# Substitutions in a minibinder against the thioesterase FadM

The surface covered by the binder consists of a β-strand with backbone groups available for pairing and an adjacent helix bearing small hydrophobic side chains. It belongs to the long-chain acyl-CoA thioesterase FadM from Bacteroidota. All structures and binding outcomes here come from computational prediction, with nothing measured.

Target sequence: MKPEKVQRTPIQIRFNDIDMLQHVNNAMYVHYCDLARGDYFRHQTGYYPYFVNDVKLLIVVHTEFDFLVPSLMTDSIFVETRLEKVGERSLHFLHEIVDDKGNLRVRSRCVMSTFDKSTGKSFPLSDVWKF

Starting binder, 74 residues: MKLIDYYFDFKMIYDILFGDPYERFIVSYKRGNSVKLKFKMKRKGNKVEIEIDKLGKKFISSYEELLEFLEKNS

Here is the predicted structure of the unmutated complex.
Amino acid sequence: MKPEKVQRTPIQIRFNDIDMLQHVNNAMYVHYCDLARGDYFRHQTGYYPYFVNDVKLLIVVHTEFDFLVPSLMTDSIFVETRLEKVGERSLHFLHEIVDDKGNLRVRSRCVMSTFDKSTGKSFPLSDVWKF
Amino acid sequence: MKLIDYYFDFKMIYDILFGDPYERFIVSYKRGNSVKLKFKMKRKGNKVEIEIDKLGKKFISSYEELLEFLEKNS
Repeated sequence: MKPEKVQRTPIQIRFNDIDMLQHVNNAMYVHYCDLARGDYFRHQTGYYPYFVNDVKLLIVVHTEFDFLVPSLMTDSIFVETRLEKVGERSLHFLHEIVDDKGNLRVRSRCVMSTFDKSTGKSFPLSDVWKF
Repeated sequence: MKLIDYYFDFKMIYDILFGDPYERFIVSYKRGNSVKLKFKMKRKGNKVEIEIDKLGKKFISSYEELLEFLEKNS
């Protein structure tokens, strides 16, 4: 079953985010999507992001990006985050970075896995997360 | 594009992997309808495993090793 919620996270582009070509450094989009996943957890799920307790965590295990249109410091951009799939041990996010007119600039998919620090292994998401 | 042109992207991901030891990245960079660069980076103990397309796997434990790998294969 696919959650239908979308979280929209405004991004403040800063001078330090800009490379010598006057575009947002592609690697900065990793950080923007990290912020947006935290925002999604806070507003769409009611769970605290990135860990359930000191031992059982959610960690990023896969990230991919399509860089379609570069962003300038003066642009207004937003990350739109959707939870595309809830696996037995994983969460699958889609991030679409759009301008203020809704035009797509970057698409990213992220997989988070459960992780138990004490065993070094994953665990069933149902142990800690109820939708 | 040459691999060395992406050095700062690789370095940032390398740093992310050691900044939070529980994060593991597999990153695929694409541009438009063509794939420019696909790579995987994963933390393996105190080293990073990097795999770029058909170049095989390499274990990297320093910025110097990362730079050498990228230059050699550019």

At the start, the binder's first strand pairs with target Thr63, Phe65 and Phe67, while its first helix rests against target Ala27, Met28, Val30 and His31. Substitutions are always in the binder. Each trial is built on and compared with the reference, the best design so far.

## Trial 1

Phe25→Thr/Lys30→Phe alters the first strand. Phe25 lies against target Val30 and Thr63, and the backbone of Lys30 hydrogen-bonds to target Phe65 and Phe67.

Predicted binding is weaker, and the reference stays. The variant has no reliable placement on the target. Losing the ring at 25 or the polar tip at 30 could be responsible.

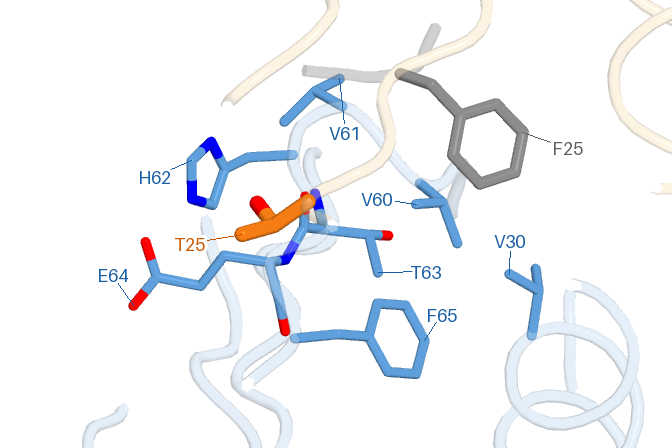
Phe25→Thr, overlaid on the earlier pose near target Val30 and Thr63, with the old side chain gray, the new one orange and target residues blue. Here and below, any dashes link polar atoms that lie close in one sampled model; the discussion ignores those that don't recur across predictions.

## Trial 2

Ile16→Gln/Ile26→Leu changes a helix residue touching target Val30 and His31, and a strand residue that contacts target His62 and pairs with Thr63.

Predicted binding is essentially unchanged, so neither is kept. Gln16 only grazes the target helix. Leu26 leans on target Glu64 and pairs with both Thr63 and Phe65. Gains and losses may offset each other.

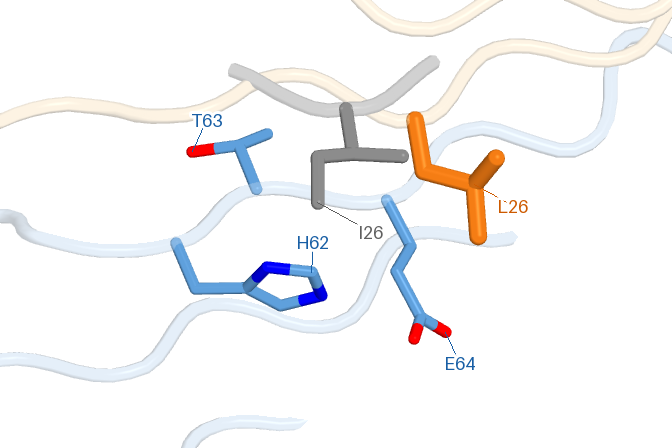
Ile26→Leu beside target His62, Thr63 and Glu64, with the old binder superposed on the new pose.

## Trial 3

In Phe8→Tyr/Glu23→Val, helix residue Phe8 has no stable target contact, and loop residue Glu23 just brushes target Val60.

The modelled interface improves greatly, making this the reference. Val23 nestles against target Val60, Val61 and His62, while Tyr8 only skims target Asn25. Binder Asp9 and Arg24 gain hydrogen bonds to target Asn26 and His62 respectively, and Lys30 forms a salt bridge with target Asp66. Valine plausibly suits this largely nonpolar patch better than a carboxylate, although neither substitution is tested alone.

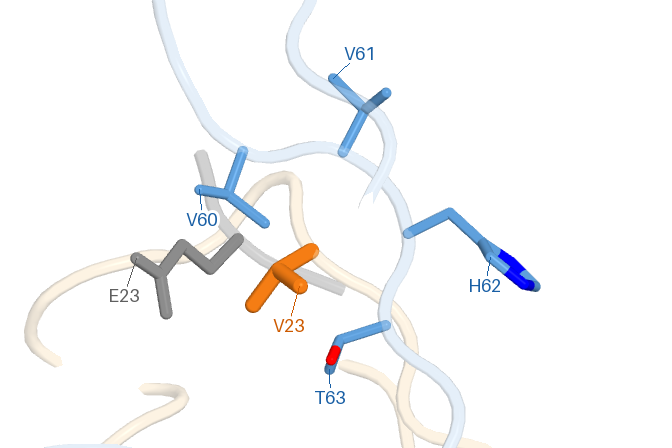
Glu23→Val beside target Val60, Val61 and His62, with the old binder superposed on the new pose.

## Trial 4

Lys30→Tyr replaces the strand residue that now bridges to target Asp66, touches Leu68 and pairs with Phe67.

Predicted binding is stronger, and Tyr30 joins the reference. The salt bridge disappears, but the other contacts persist. A broad ring may cover target Asp66 and Leu68 better than a flexible lysine while still offering a polar tip.

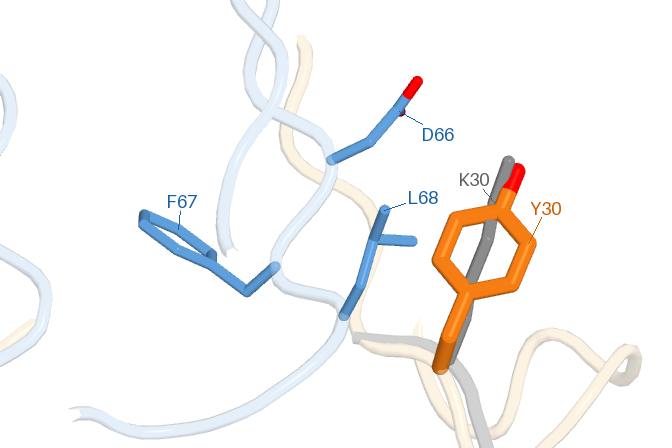
Lys30→Tyr next to target Asp66, Phe67 and Leu68.

## Trial 5

Asp9→Thr/Ile26→Arg acts on the helix residue hydrogen-bonded to target Asn26 and the strand residue lying across target His62 and Glu64.

The pair is expected to hurt and is dropped. Arg26 keeps the backbone pairing and forms a salt bridge with target Glu64, but leaves His62, which also loses its hydrogen bond from binder Arg24. Thr9 makes only glancing contact. Binder Tyr29 gains a hydrogen bond to target Asn26 and Met12 reaches target His31, yet the gains apparently fall short of the losses.

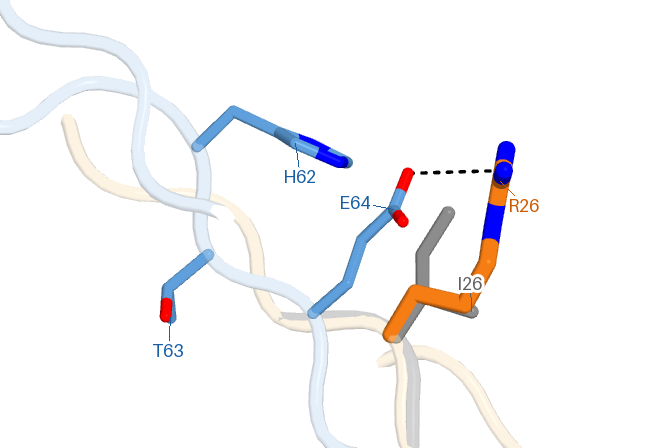
Ile26→Arg over target His62, Thr63 and Glu64.

## Trial 6

Tyr22→Lys/Tyr29→Trp exchanges a loop tyrosine resting on target Ile59 and Phe115, and a strand tyrosine against target Asn26 and Phe67.

The variant is far inferior by the score and is discarded. Both new residues keep those partners, but binder Val23 loses target Val61 and His62, and Asp9 shifts its hydrogen bond to the backbone of target Asn26. A charged lysine may sit poorly on the hydrophobic patch, though tryptophan could also contribute.

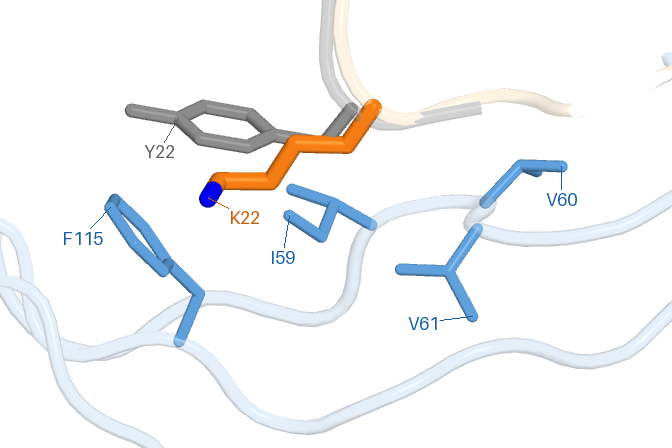
Tyr22→Lys near target Ile59 and Phe115.

## Trial 7

Tyr22→Asp changes only the loop residue covering target Ile59 and Phe115.

Predicted binding is sharply reduced, so Tyr22 stays. Aspartate hardly reaches target Ile59 and Val61, and binder Val23 slips off target His62. A short, charged side chain probably cannot replace a ring on this nonpolar surface.

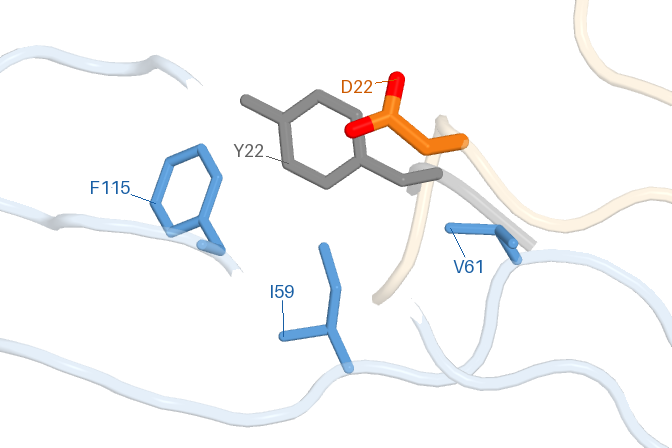
Tyr22→Asp near target Ile59, Val61 and Phe115.

## Trial 8

Phe25→Asn/Tyr29→Trp involves two strand residues, the first touching target Val30 and Thr63, the second target Asn26 and Phe67.

The modelled interface deteriorates severely, and the reference stands. No dependable pose emerges. Trp29 still allowed one in trial 6, so suspicion falls on the small polar residue at 25, though tryptophan is not cleared.

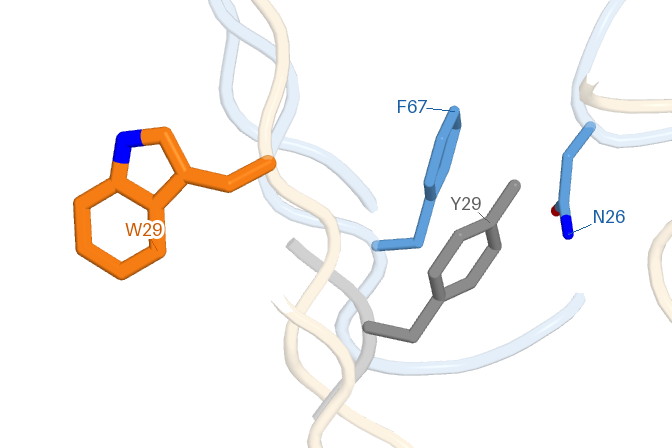
Tyr29→Trp, overlaid on the earlier pose beside target Asn26 and Phe67.

## Trial 9

Phe18→Gln alters a helix position with no lasting target contact.

The score is about level, and Phe18 is retained. Gln18 also stays clear of the target. Binder Ile16 and Phe25 both lose touch with target Val30, suggesting that those contacts matter little here.

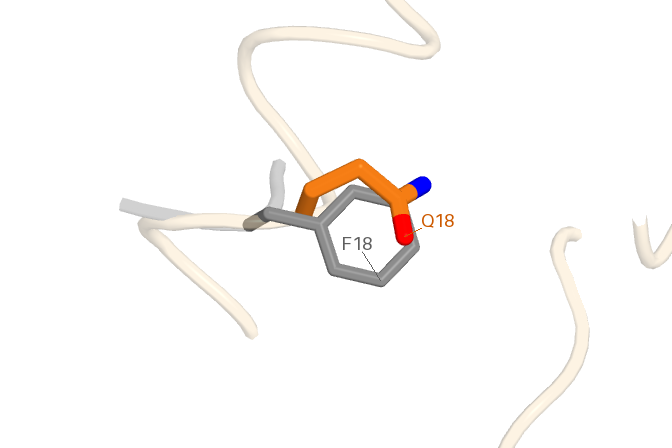
Phe18→Gln, with no target residue close enough to draw.

## Trial 10

Phe25→Met/Ile26→Met replaces strand neighbours, Phe25 against target Val30 and Thr63, and Ile26 against target His62 and Glu64.

Predicted binding is weaker, and neither is adopted. Met26 preserves the packing and backbone bonds, whereas Met25 moves over to target Phe65. Flexible methionines may hold the strand less firmly than a ring and a β-branched residue.

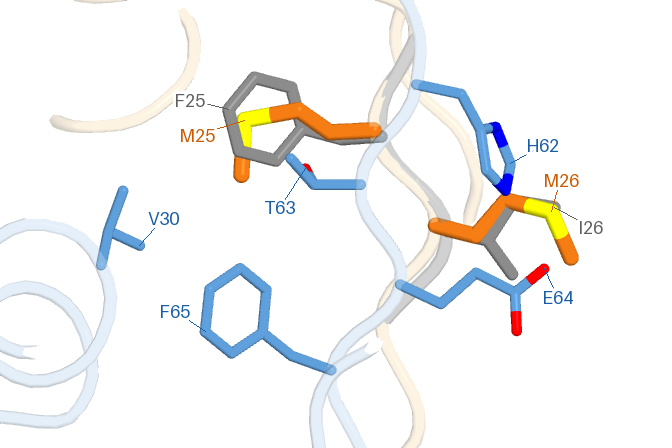
Phe25→Met/Ile26→Met among target Val30, His62, Thr63, Glu64 and Phe65.

## Trial 11

Ile16→Ala/Asp20→Asn changes a helix residue touching target Val30 and a loop residue without a persistent contact.

This design is superior by the score and becomes the reference. Asn20 hydrogen-bonds to the backbone of target Val60, while Ala16 and binder Phe25 are both out of contact with target Val30. Unlike a carboxylate, an amide can donate a hydrogen bond, which may explain the gain, although alanine's share is unknown.

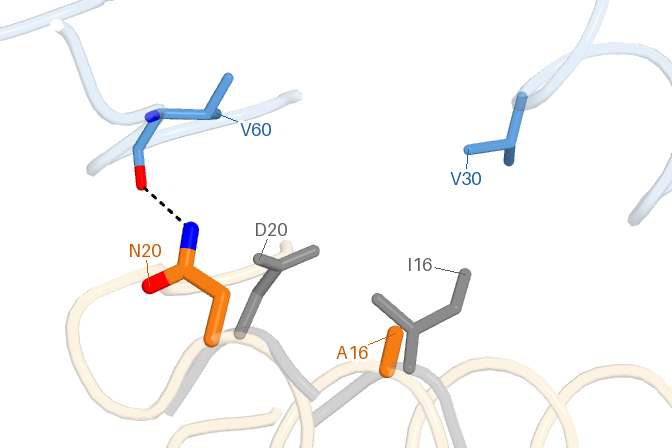
Ile16→Ala/Asp20→Asn with target Val30 and Val60.

## Trial 12

Met12→Phe/Gly19→Ile alters the first helix, where Met12 meets target Ala27 and Val30 and Gly19 has no steady partner.

Predicted binding is improved, and both are carried forward. Phe12 keeps methionine's contacts and adds target His31, while Ile19 stays off the target. The ring may cover the target helix more fully, but isoleucine could also help by stiffening the binder.

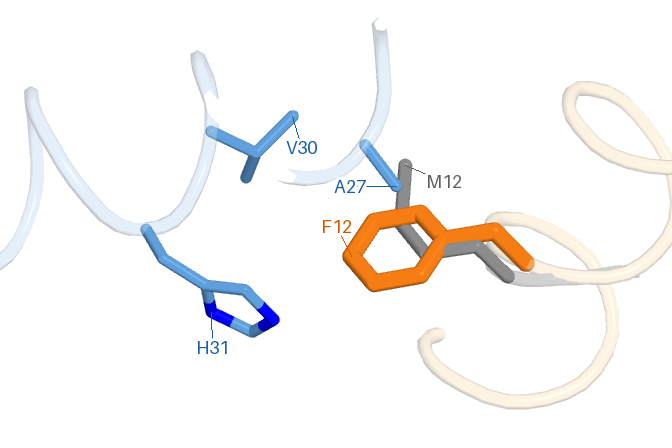
Met12→Phe against target Ala27, Val30 and His31.

## Trial 13

Asn20→Thr replaces the loop residue hydrogen-bonded to the backbone of target Val60.

The modelled interface deteriorates, so Asn20 remains. Thr20 makes no stable contact. Its hydroxyl is probably too close to the binder's own backbone to reach, which supports a role for the amide.

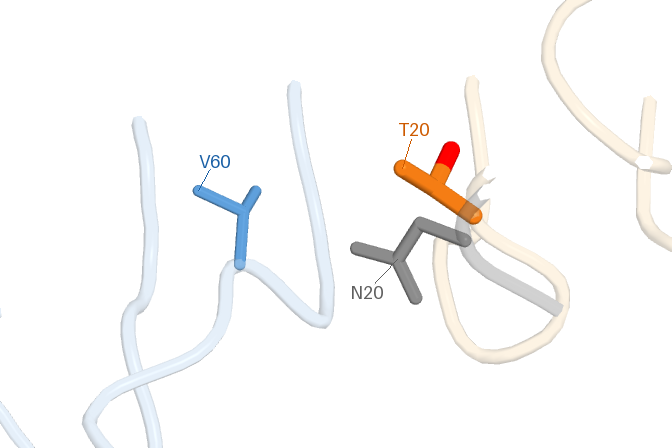
Asn20→Thr near target Val60.

## Trial 14

Tyr22→Ile returns to the loop position on target Ile59 and Phe115.

Predicted binding is much weaker, and the reference is kept. The binder no longer settles into a trustworthy pose. With lysine and aspartate also faring badly, this suggests that the site needs tyrosine's reach and flat ring, and that hydrophobicity alone is insufficient.

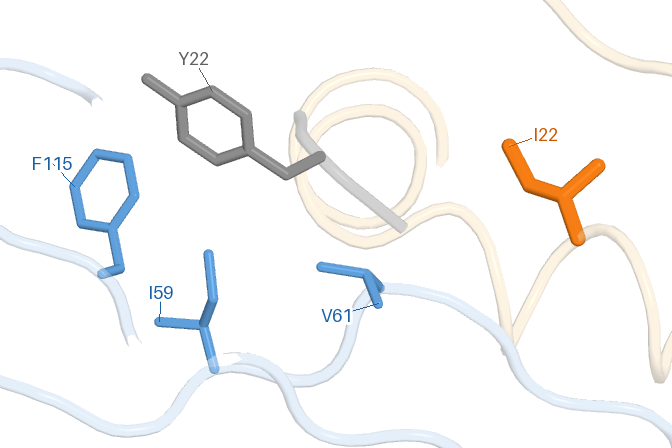
Tyr22→Ile, overlaid on the earlier pose near target Ile59, Val61 and Phe115.

## Trial 15

Lys40→Arg lies in the binder's second strand, where lysine has no regular target contact.

Predicted binding is virtually unchanged, and Lys40 stays. Arginine keeps the charge and likewise finds no partner, so a neutral result is unsurprising.

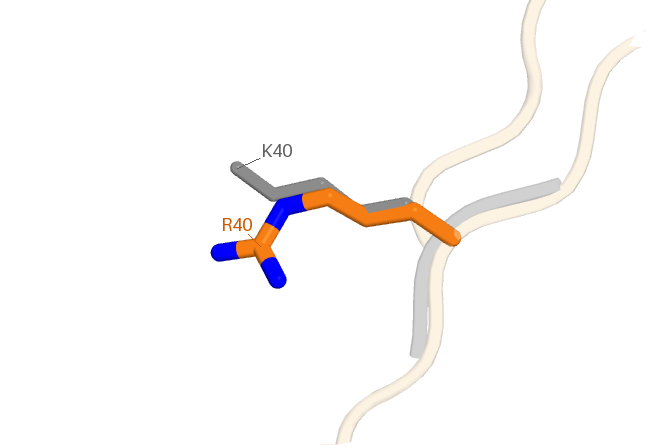
Lys40→Arg, with no target residue within drawing range.

## Trial 16

Phe12→Tyr/Val27→Phe modifies the helix residue on target Ala27, Val30 and His31, and a strand residue touching target Phe67.

The variant scores on a par with the reference and is not adopted. Tyr12 keeps the same partners, Phe27 adds target Val30 and Phe65, and binder Tyr30 gains packing with target Phe67. Binder Asp9, however, no longer packs against target Asn26. The added contacts bring no evident net benefit.

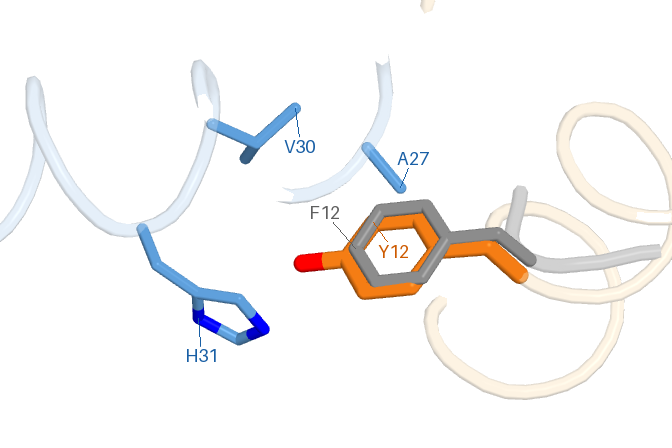
Phe12→Tyr against target Ala27, Val30 and His31.

## Trial 17

Val23→Leu/Val27→Leu lengthens a loop valine seated on target Val60, Val61 and His62, and a strand valine on target Phe67.

The pair is expected to hurt badly and is set aside. The binder shifts, leaving Leu23 without a steady contact, while Leu27 touches target Asn26, Ala27 and Phe67. Binder Asp9 loses target Asn26, and Phe12 loses target His31. Since a larger residue at 27 was accommodated in trial 16, a poor fit at 23 is the likelier cause, though this is unproven.

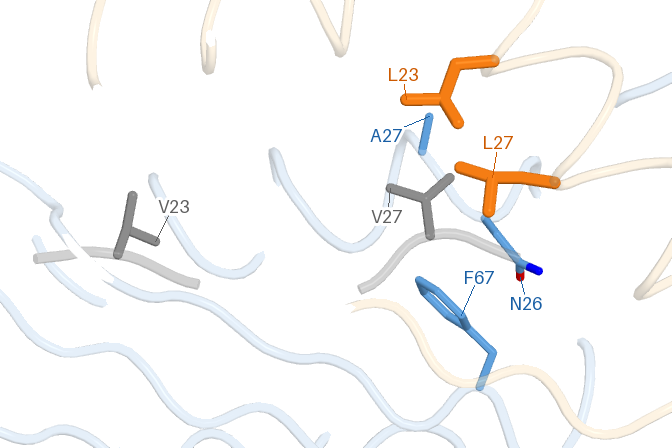
Val23→Leu/Val27→Leu with target Asn26, Ala27 and Phe67, the old binder superposed on the new pose.

## Trial 18

Tyr30→Phe removes the hydroxyl from the strand residue that covers target Asp66 and Leu68 and pairs with Phe67.

Predicted binding falls steeply, so Tyr30 is retained. No convincing pose is found, as with Phe30 in trial 1. Lysine and tyrosine both support a pose, hinting that a polar tip matters, but the contacts do not explain so large an effect.

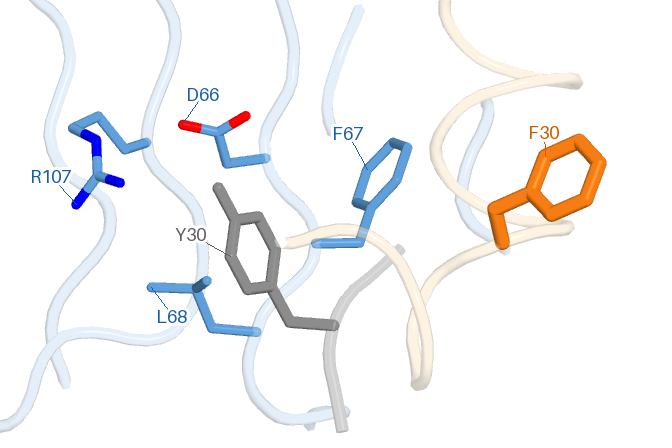
Tyr30→Phe, overlaid on the earlier pose near target Asp66, Phe67, Leu68 and Arg107.

## The best design

The best design comes from trial 12 and carries Phe8→Tyr/Met12→Phe/Ile16→Ala/Gly19→Ile/Asp20→Asn/Glu23→Val/Lys30→Tyr. It is far superior to the start by the score, and its interface is predicted with confidence.

Final sequence: MKLIDYYYDFKFIYDALFINPYVRFIVSYYRGNSVKLKFKMKRKGNKVEIEIDKLGKKFISSYEELLEFLEKNS

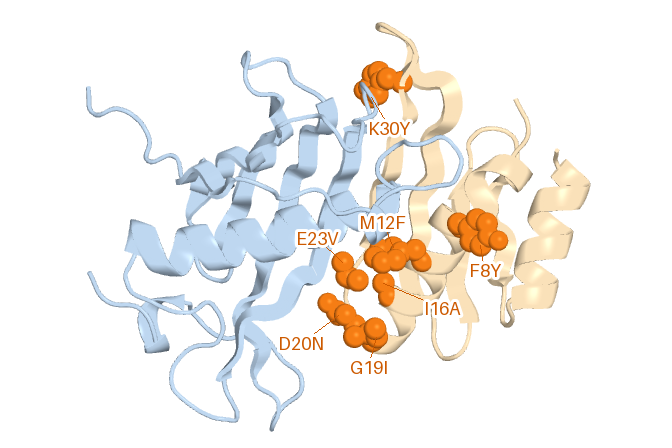
The whole final complex, with the target pale blue, the binder pale orange and side chains that differ from the start as orange spheres.

## What this target wants from a binder

The predictions favor a strand that pairs with the target backbone at Val61, Thr63, Phe65 and Phe67, here through binder residues 24, 26, 28 and 30. Along it, the preferred design places Arg24 at target His62, Phe25 on Thr63, Ile26 across His62 and Glu64, Val27 and Tyr29 on Phe67, and Tyr30 over Asp66 and Leu68.

In the preceding loop, they favor an amide at 20 for the backbone of target Val60, tyrosine at 22 for target Ile59 and Phe115, and a compact valine at 23 for target Val60 through His62. In the helix, they favor Asp9 at target Asn26 and an aromatic residue at 12 against target Ala27, Val30 and His31. Binder positions 16, 18 and 40 appear tolerant.

The clearest things to avoid are nonaromatic residues at 22, threonine at 20 and phenylalanine at 30. Small polar residues at 25, leucine at 23 and tryptophan at 29 also look unfavorable, though they appear only in paired substitutions. A salt bridge or extra packing does not by itself ensure stronger predicted binding.